The target is antibiotic biosynthesis monooxygenase.

Target sequence: MDVVVRTYTGKGSKELFSLLEKHKAEVEKLMRAVKGFESYTLARSSDGEGGLSMTVCHDKAGTEESVKLAREWISKNAAGINVDAPKVSMGSIIIHATK

Starting nanobody, numbered sequentially rather than by an antibody scheme: QVQLVESGGGLVQAGGSLRLSCAASGFTFSDYVMGWYRQAPGKQRELVAAIEVYNFRSYADFVKGRFTISRGNAKNTVYLQMNSLSVEDTAVYYCATGRDDLGLTYEFFYWGQGTQVTVSS

Here is the predicted structure of the unmutated complex.
């Protein structure tokens, strides 16, 4: 299993996360359609100025598809927000524990 | 054929502003990452700013909010608004085009001829 984390801390990030929250049902539906989808977490940073997403998929192709779909969605729906690029981190999962 | 033509460089006093433009032709402008590089005498060419296909913007740490990259897809033009200029910003500024890797890295493969920016104290 693979993970991608997208961390938004720059200009436009607060506004972006307000938009994502408003459309959370649509965003969840989009991520669930990714081939090999396992989990998706979207969280505001503690200071409220931005946030992060964490997507887990069965393989790297799934996490790459999730990044593409997220970028496309944001481009279409956040066109009026000048969003600084997030930091993108990818990796192979060693432990993925849920209750 | 790919062409990138920079304009808007010149001489400016420290604290001043310049707006660089780069007119692009010979490729589908909206499909590529656009960037600004600079090269000062005796230094390596360094990335200043990039604007991704999906309009995400990225800046070098030394920019510190002073510069803004933008793109006008209708005009096939990328811009760099440069404010609060200092002597250390003196360099040849190059427009570049390339691809990104899902926002992980950029690979630039065409550059313009450059435009000189000189900041006097």
């Amino acid at each position: 299993m693979d993970v991608v984390v997208r961390t938004y801390t720059g200009k436009g990030s607060k506004e972006l996360f307000s938009l994502l929250e408003k459309h959370k049902a649509e965003v969840e539906k989009l991520m669930r359609a990714v081939k090999g989808f396992e989990s998706y977490t979207l969280a505001r940073s503690s200071d409220g100025e931005g946030g992060l997403s964490m997507t887990v998929c069965h393989d790297k192709a799934g996490t790459e598809e999730s990044v593409k779909l997220a970028r496309e969605w944001i481009s279409k729906n956040a066109a009026g927000i000048n969003v600084d690029a997030p930091k993108v981190s990818m990796g192979s999962i060693i432990i993925h524990a849920t209750k | 054929q790919v062409q990138l033509v920079e304009s808007g460089g010149g001489l400016v006093q420290a604290g001043g502003s310049l707006r660089l433009s780069c007119a692009a032709s010979g490729f589908t402008f909206s499909d590529y990452v656009m960037g600004w590089y600079r090269q000062a005498p005796g230094k390596q060419r360094e990335l200043v700013a990039a604007i991704e296909v999906y309009n995400f913007r990225s800046y070098a740490d030394f920019v510190k909010g002073r510069f803004t990259i933008s793109r006008g897809n209708a005009k096939n033009t990328v811009y760099l608004q440069m404010n609060s200029l200092s002597v250390e910003d003196t360099a040849v500024y190059y427009c570049a085009t390339g691809r990104d890797d899902l926002g992980l890295t950029y690979e630039f493969f065409y550059w313009g001829q450059g435009t000189q920016v000189t900041v006097s104290s």

All structures and binding effects described here are predicted by computation, and none has been measured.

## Variant 1: Y54L and D100I

With Y54L and D100I, predicted affinity is far lower than for the starting design. Originally, binder Tyr54 in CDR2 lies against target Arg71, Glu72 and Ser75 and hydrogen-bonds to Glu72, while binder Asp100 in CDR3 forms a salt bridge with Arg71. The variant cannot be placed reliably, perhaps because aliphatic side chains can supply neither polar interaction.

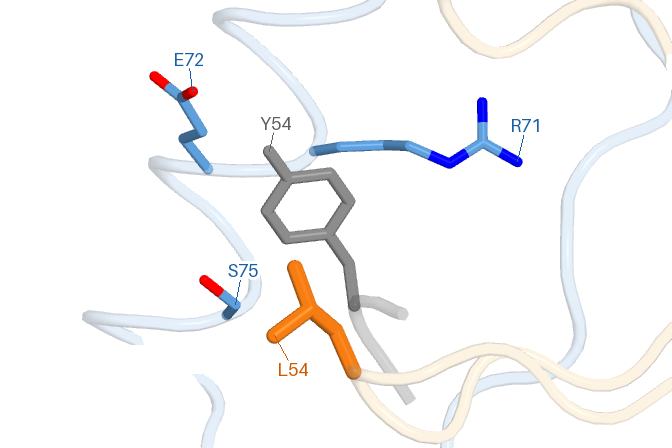
Y54L beside target Arg71, Glu72 and Ser75, with the old side chain gray, the new one orange and target residues blue. Only one of the repeated predictions is pictured each time, with dashes for its possible hydrogen bonds; a bond that most other predictions lack is treated as absent in the text.

## Variant 2: Y54N and R57D

The calculation strongly disfavors Y54N with R57D. In the starting CDR2, Arg57 hydrogen-bonds to the backbone of target Asn82, Val83 and Ala85 and pairs with Asp84. No dependable complex emerges after the edits. Aspartate may repel Asp84, and asparagine offers the target helix less surface than tyrosine.

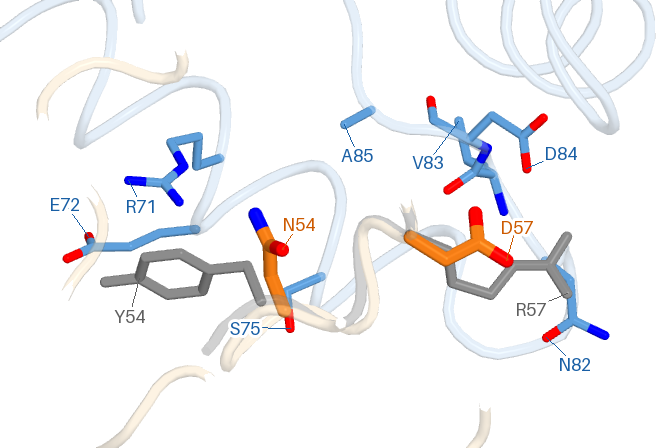
Y54N and R57D, superimposed on the earlier pose, near target Arg71, Glu72, Ser75 and Asp84.

## Variant 3: E52D and D101Y

E52D and D101Y are together predicted to improve binding, and both are carried forward. The shorter Asp52 in CDR2 keeps the salt bridge to target Arg71, while binder residue 101 has no stable contact before or after. Binder Tyr54 loses its hydrogen bond to target Glu72, so the contacts do not explain the gain.

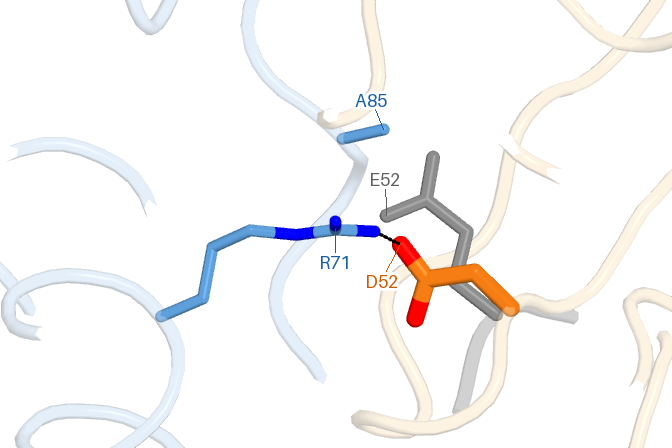
E52D with target Arg71 and Ala85.

## Variant 4: F56R and L102K

Introducing F56R and L102K leaves predicted affinity far below that of the best design so far. There, binder Phe56 sits among target Arg71, Ile74, Val83, Ala85 and Pro86, and binder Leu102 meets Glu64 and Val67. The new arrangement is uncertain, but burying positive charges in these partly nonpolar sites is probably costly, especially beside Arg71.

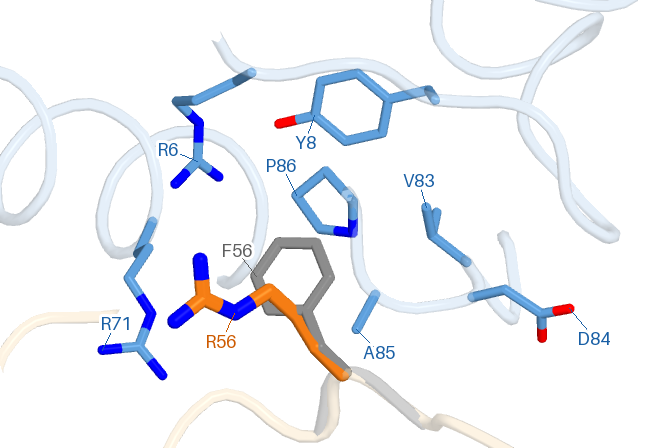
F56R, overlaid on the earlier pose, among target Arg6, Tyr8, Arg71 and Val83 to Pro86.

## Variant 5: F56L and R57D

The pair F56L and R57D is predicted to impair binding severely. Both original residues engage the target loop around Ala85, and their replacements yield no trustworthy placement. Leucine remains hydrophobic but may fill the space less well than a ring, while aspartate would face the like charge of target Asp84.

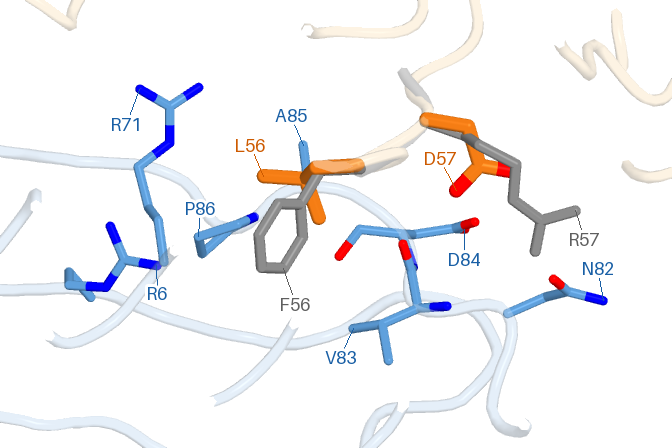
F56L and R57D on the earlier pose, with target Arg6, Arg71 and Asn82 to Pro86.

## Variant 6: T105R

T105R leaves predicted affinity essentially unchanged and is not retained. Neither threonine nor arginine at this CDR3 position makes lasting contact with the target, which may be why the added size and charge matter little.

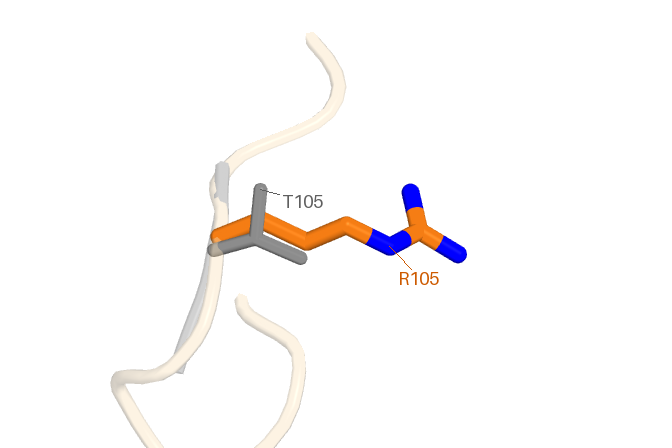
T105R, with no target residue near enough to draw.

## Variant 7: R57Q and Y106F

Predicted affinity is much lower with R57Q and Y106F, and the binding geometry is unresolved. Neutral glutamine cannot reproduce the salt bridge from binder Arg57 to target Asp84. Binder Tyr106 only grazes target Ala85 beforehand, although the loss of its hydroxyl cannot be excluded as a cause.

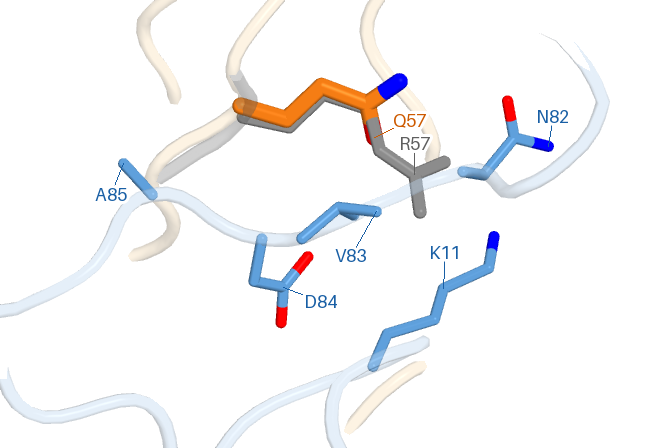
R57Q beside target Lys11 and Asn82 to Ala85.

## Variant 8: Y59N and L102W

Y59N combined with L102W is heavily disfavored by the calculation. Before the edits, binder Tyr59 brushes target Asp84 and binder Leu102 rests against target Glu64 and Val67; afterward, no contacts can be assigned with confidence. Tryptophan may be too bulky for this helix surface, though its effect is not isolated.

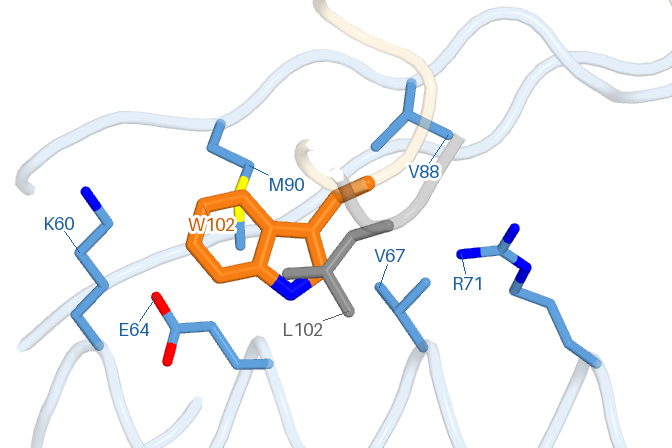
L102W among target Lys60, Glu64, Val67, Arg71, Val88 and Met90.

## Variant 9: D52E and L104E

D52E and L104E give a far lower predicted affinity, with no well-defined complex. Glutamate at binder position 52 already pairs with target Arg71 in the starting design, so suspicion falls more on L104E. That edit puts a charge where leucine covers the nonpolar target strand residues Val88 and Met90.

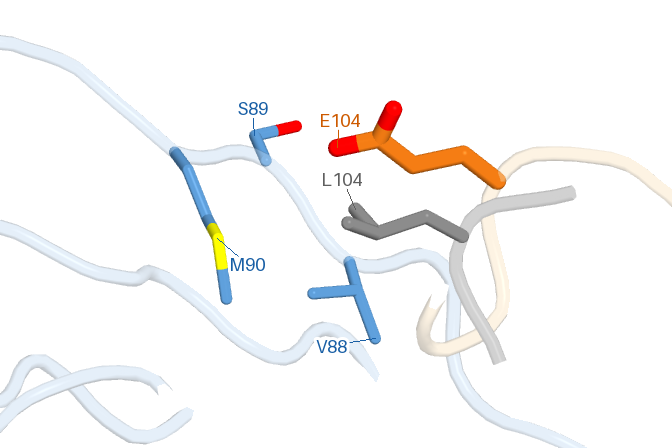
L104E facing target Val88, Ser89 and Met90.

## Variant 10: D52S and R57K

Together, D52S and R57K are predicted to impair binding greatly, and the nanobody's position becomes uncertain. Serine lacks the charge with which binder Asp52 engages target Arg71. Lysine preserves the positive charge opposite target Asp84, but not arginine's hydrogen-bonding geometry. Either change could be responsible.

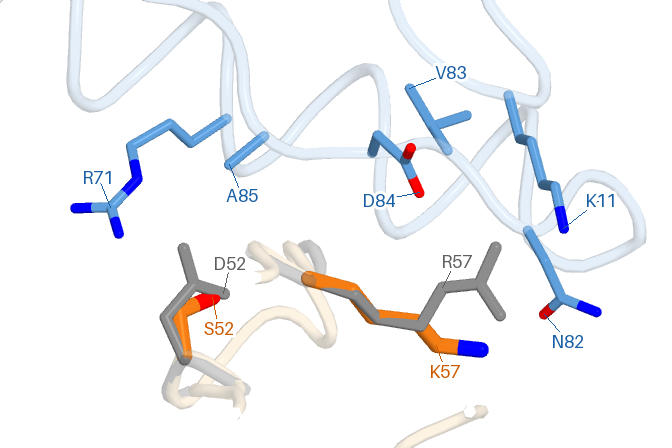
R57K and D52S, superimposed on the earlier pose, with target Lys11, Arg71 and Asn82 to Ala85.

## Variant 11: Y54P

On its own, Y54P is strongly disfavored by the calculation. Tyrosine covers target Arg71, Glu72 and Ser75, whereas the proline variant has no reliable binding mode. Proline both removes the aromatic ring and constrains the backbone, so lost packing and a distorted CDR2 are each plausible.

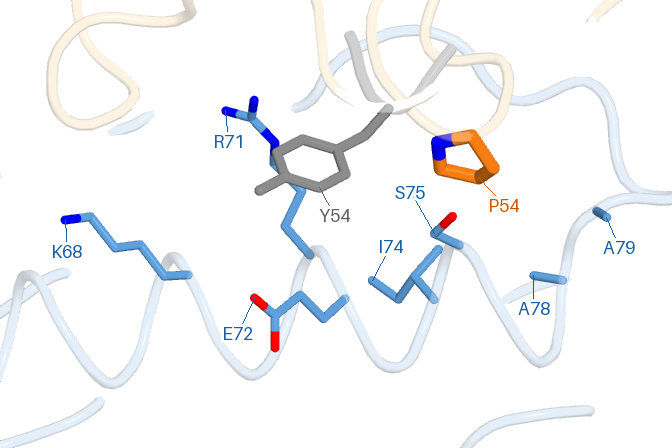
Y54P near target residues including Arg71, Glu72 and Ser75.

## Variant 12: F29D and L102F

Predicted affinity is lower after F29D and L102F. Binder Phe102 keeps leucine's contacts with target Glu64 and Val67 and adds Met90, while CDR1 position 29 has no persistent target contact in either form. The contacts do not account for the decline; removing Phe29 might disturb the nanobody's own packing.

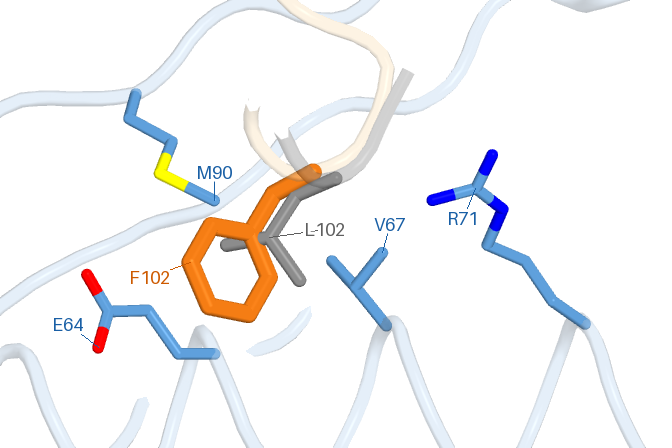
L102F with target Glu64, Val67, Arg71 and Met90.

## Variant 13: Y54T and D100L

The edits Y54T and D100L are predicted to impair binding sharply, leaving no credible placement. As in variant 1, target Arg71 stands to lose both the ring of binder Tyr54 and the charge of binder Asp100. The repetition suggests that at least one is important.

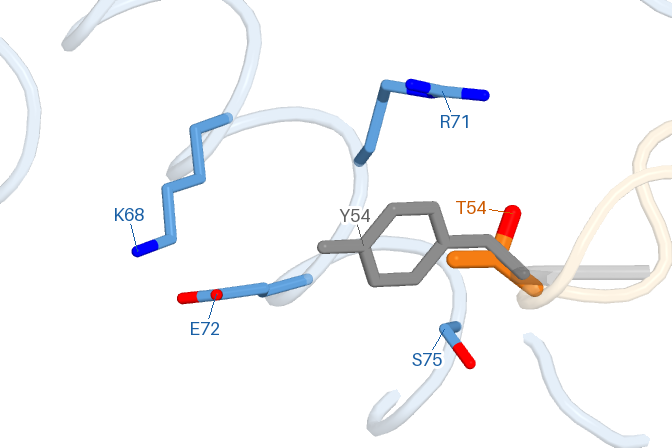
Y54T, overlaid on the earlier pose, beside target Lys68, Arg71, Glu72 and Ser75.

## Variant 14: L104I and E107T

The calculation favors L104I with E107T, and both join the best design so far. Like leucine, binder Ile104 contacts target Val88 and Met90, while position 107 still has no stable target partner. Binder Tyr101 gains a hydrogen bond to target Glu64, so the branched side chain or the lost charge may subtly reposition CDR3.

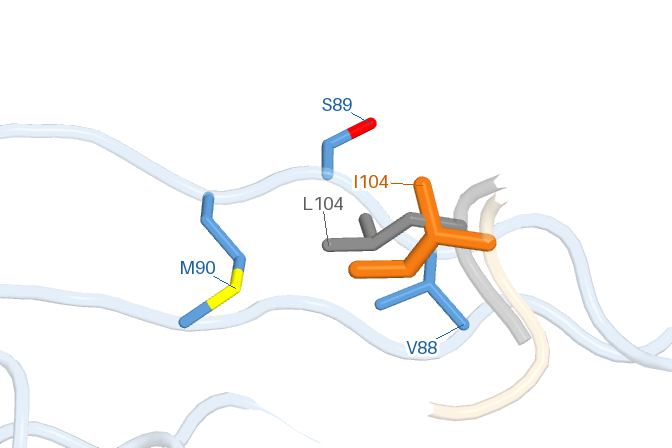
L104I against target Val88, Ser89 and Met90.

## Variant 15: G103W

With G103W, predicted affinity is higher, and the edit is kept. Glycine scarcely reaches target Arg71, whereas tryptophan contacts Val67, Arg71, Ala85, Pro86 and Val88, apparently filling space between helix, loop and strand. Binder Phe56 exchanges target Pro86 for Ser75, binder Asp61 gains a salt bridge to target Lys87, and binder Tyr54 loses contact with target Glu72.

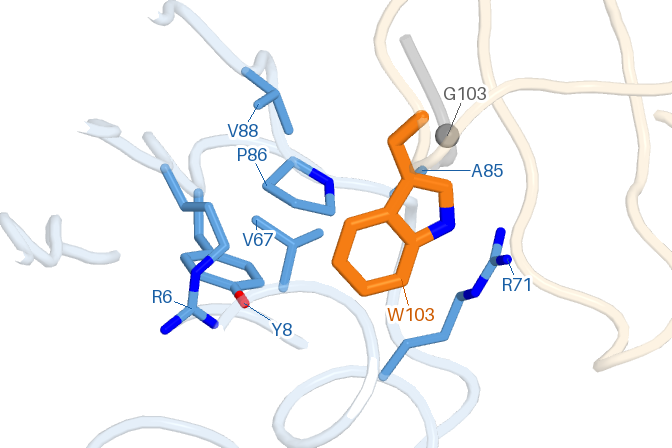
G103W among target Arg6, Tyr8, Val67, Arg71, Ala85, Pro86 and Val88.

## Variant 16: Y59R and R99T

Y59R and R99T are predicted to improve binding and are both carried forward. Where binder Tyr59 only skims target Asp84 and Lys87, arginine forms a salt bridge with Asp84. Binder Tyr54 also regains target Glu72. The charge pair is a likely contributor, although binder position 99, without stable contacts before or after, could act indirectly.

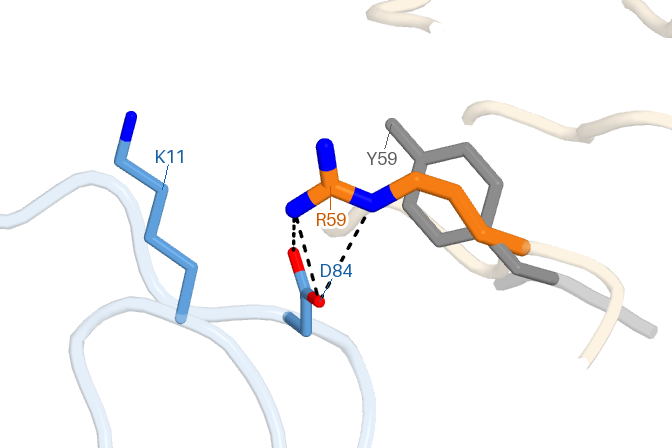
Y59R with target Lys11 and Asp84.

## Variant 17: W103S

Predicted affinity is far lower with W103S. Serine retains only a glancing contact with target Arg71, giving up Val67, Ala85, Pro86 and Val88. Binder Phe56 shifts from target Ser75 back to Pro86, and binder Arg57 and Leu102 pick up target Asn82 and Met90, respectively. These adjustments apparently cannot replace the large indole surface.

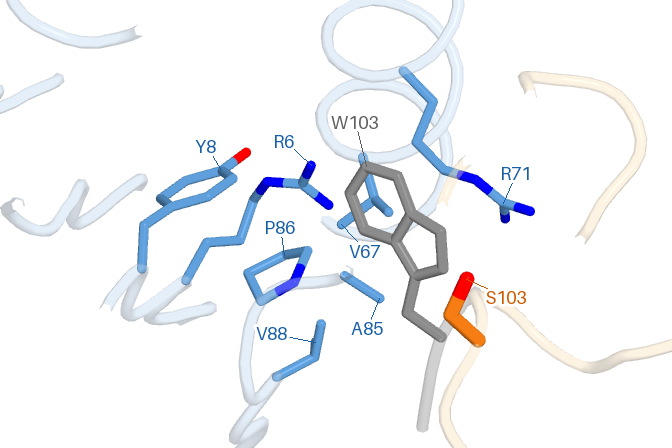
W103S among target Arg6, Tyr8, Val67, Arg71, Ala85, Pro86 and Val88.

## Variant 18: R57V and I104F

R57V with I104F is disfavored by the calculation. By now binder Arg57 holds target Ala85 through a backbone hydrogen bond, which valine preserves. Binder Phe104 adds target Ser89 to Val88 and Met90, and binder Tyr101 reaches Met90, but binder Tyr54 loses target Glu72. These mixed changes give no clear explanation.

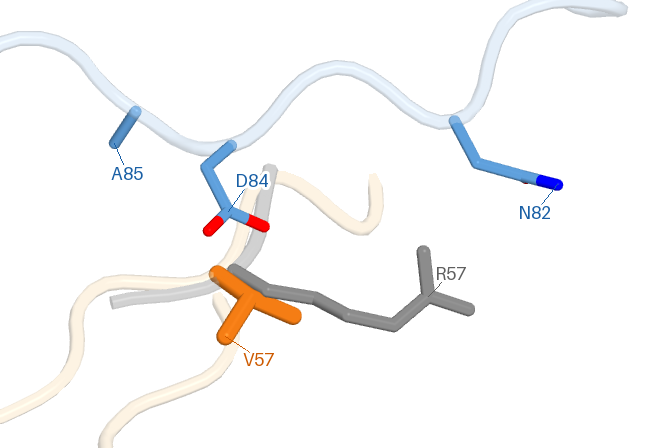
R57V beside target Asn82, Asp84 and Ala85.

## The final design and the target's preferences

Variant 16 is the best overall, with far higher predicted affinity than the start and a confidently modelled interface. It carries E52D, Y59R, R99T, D101Y, G103W, L104I and E107T.

Final sequence: QVQLVESGGGLVQAGGSLRLSCAASGFTFSDYVMGWYRQAPGKQRELVAAIDVYNFRSRADFVKGRFTISRGNAKNTVYLQMNSLSVEDTAVYYCATGTDYLWITYTFFYWGQGTQVTVSS

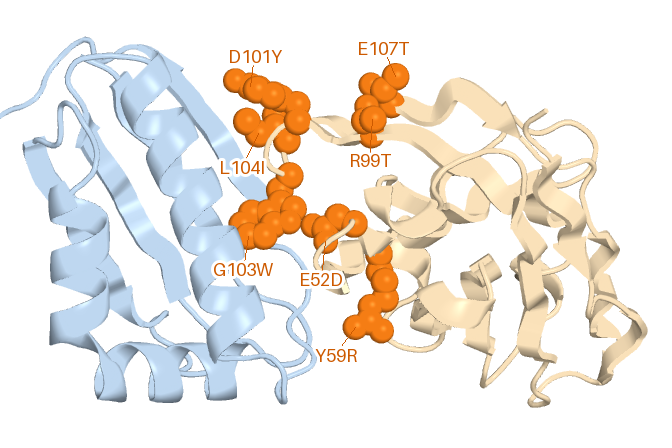
The final complex, with the target pale blue, the binder pale orange and side chains that differ from the start as orange spheres.

The predictions favor a binder that surrounds target Arg71 with acidic and aromatic side chains: Asp52 and Asp100 supply salt bridges, while Tyr54, Phe56 and Trp103 supply packing. The clearest evidence is for a large aromatic residue at position 103, where single edits place tryptophan above both glycine and serine.

Around this center, the favored design sets medium-sized aliphatic residues, Leu102 and Ile104, against target Val67 and the Val88 and Met90 patch, respectively. Binder Tyr101 hydrogen-bonds to target Glu64, the backbone of binder Arg57 pairs with target Ala85, and the positive Arg59 complements target Asp84.

The calculations argue against proline at binder position 54 and, less specifically because the edits come in pairs, against charges at 56, 102 or 104, removing the acids at 52 or 100, and replacing Arg57. Variants with aromatic residues at 102 or 104 also fare worse, even when they add contacts, so along this stretch of CDR3 the predictions favor placing bulk at position 103.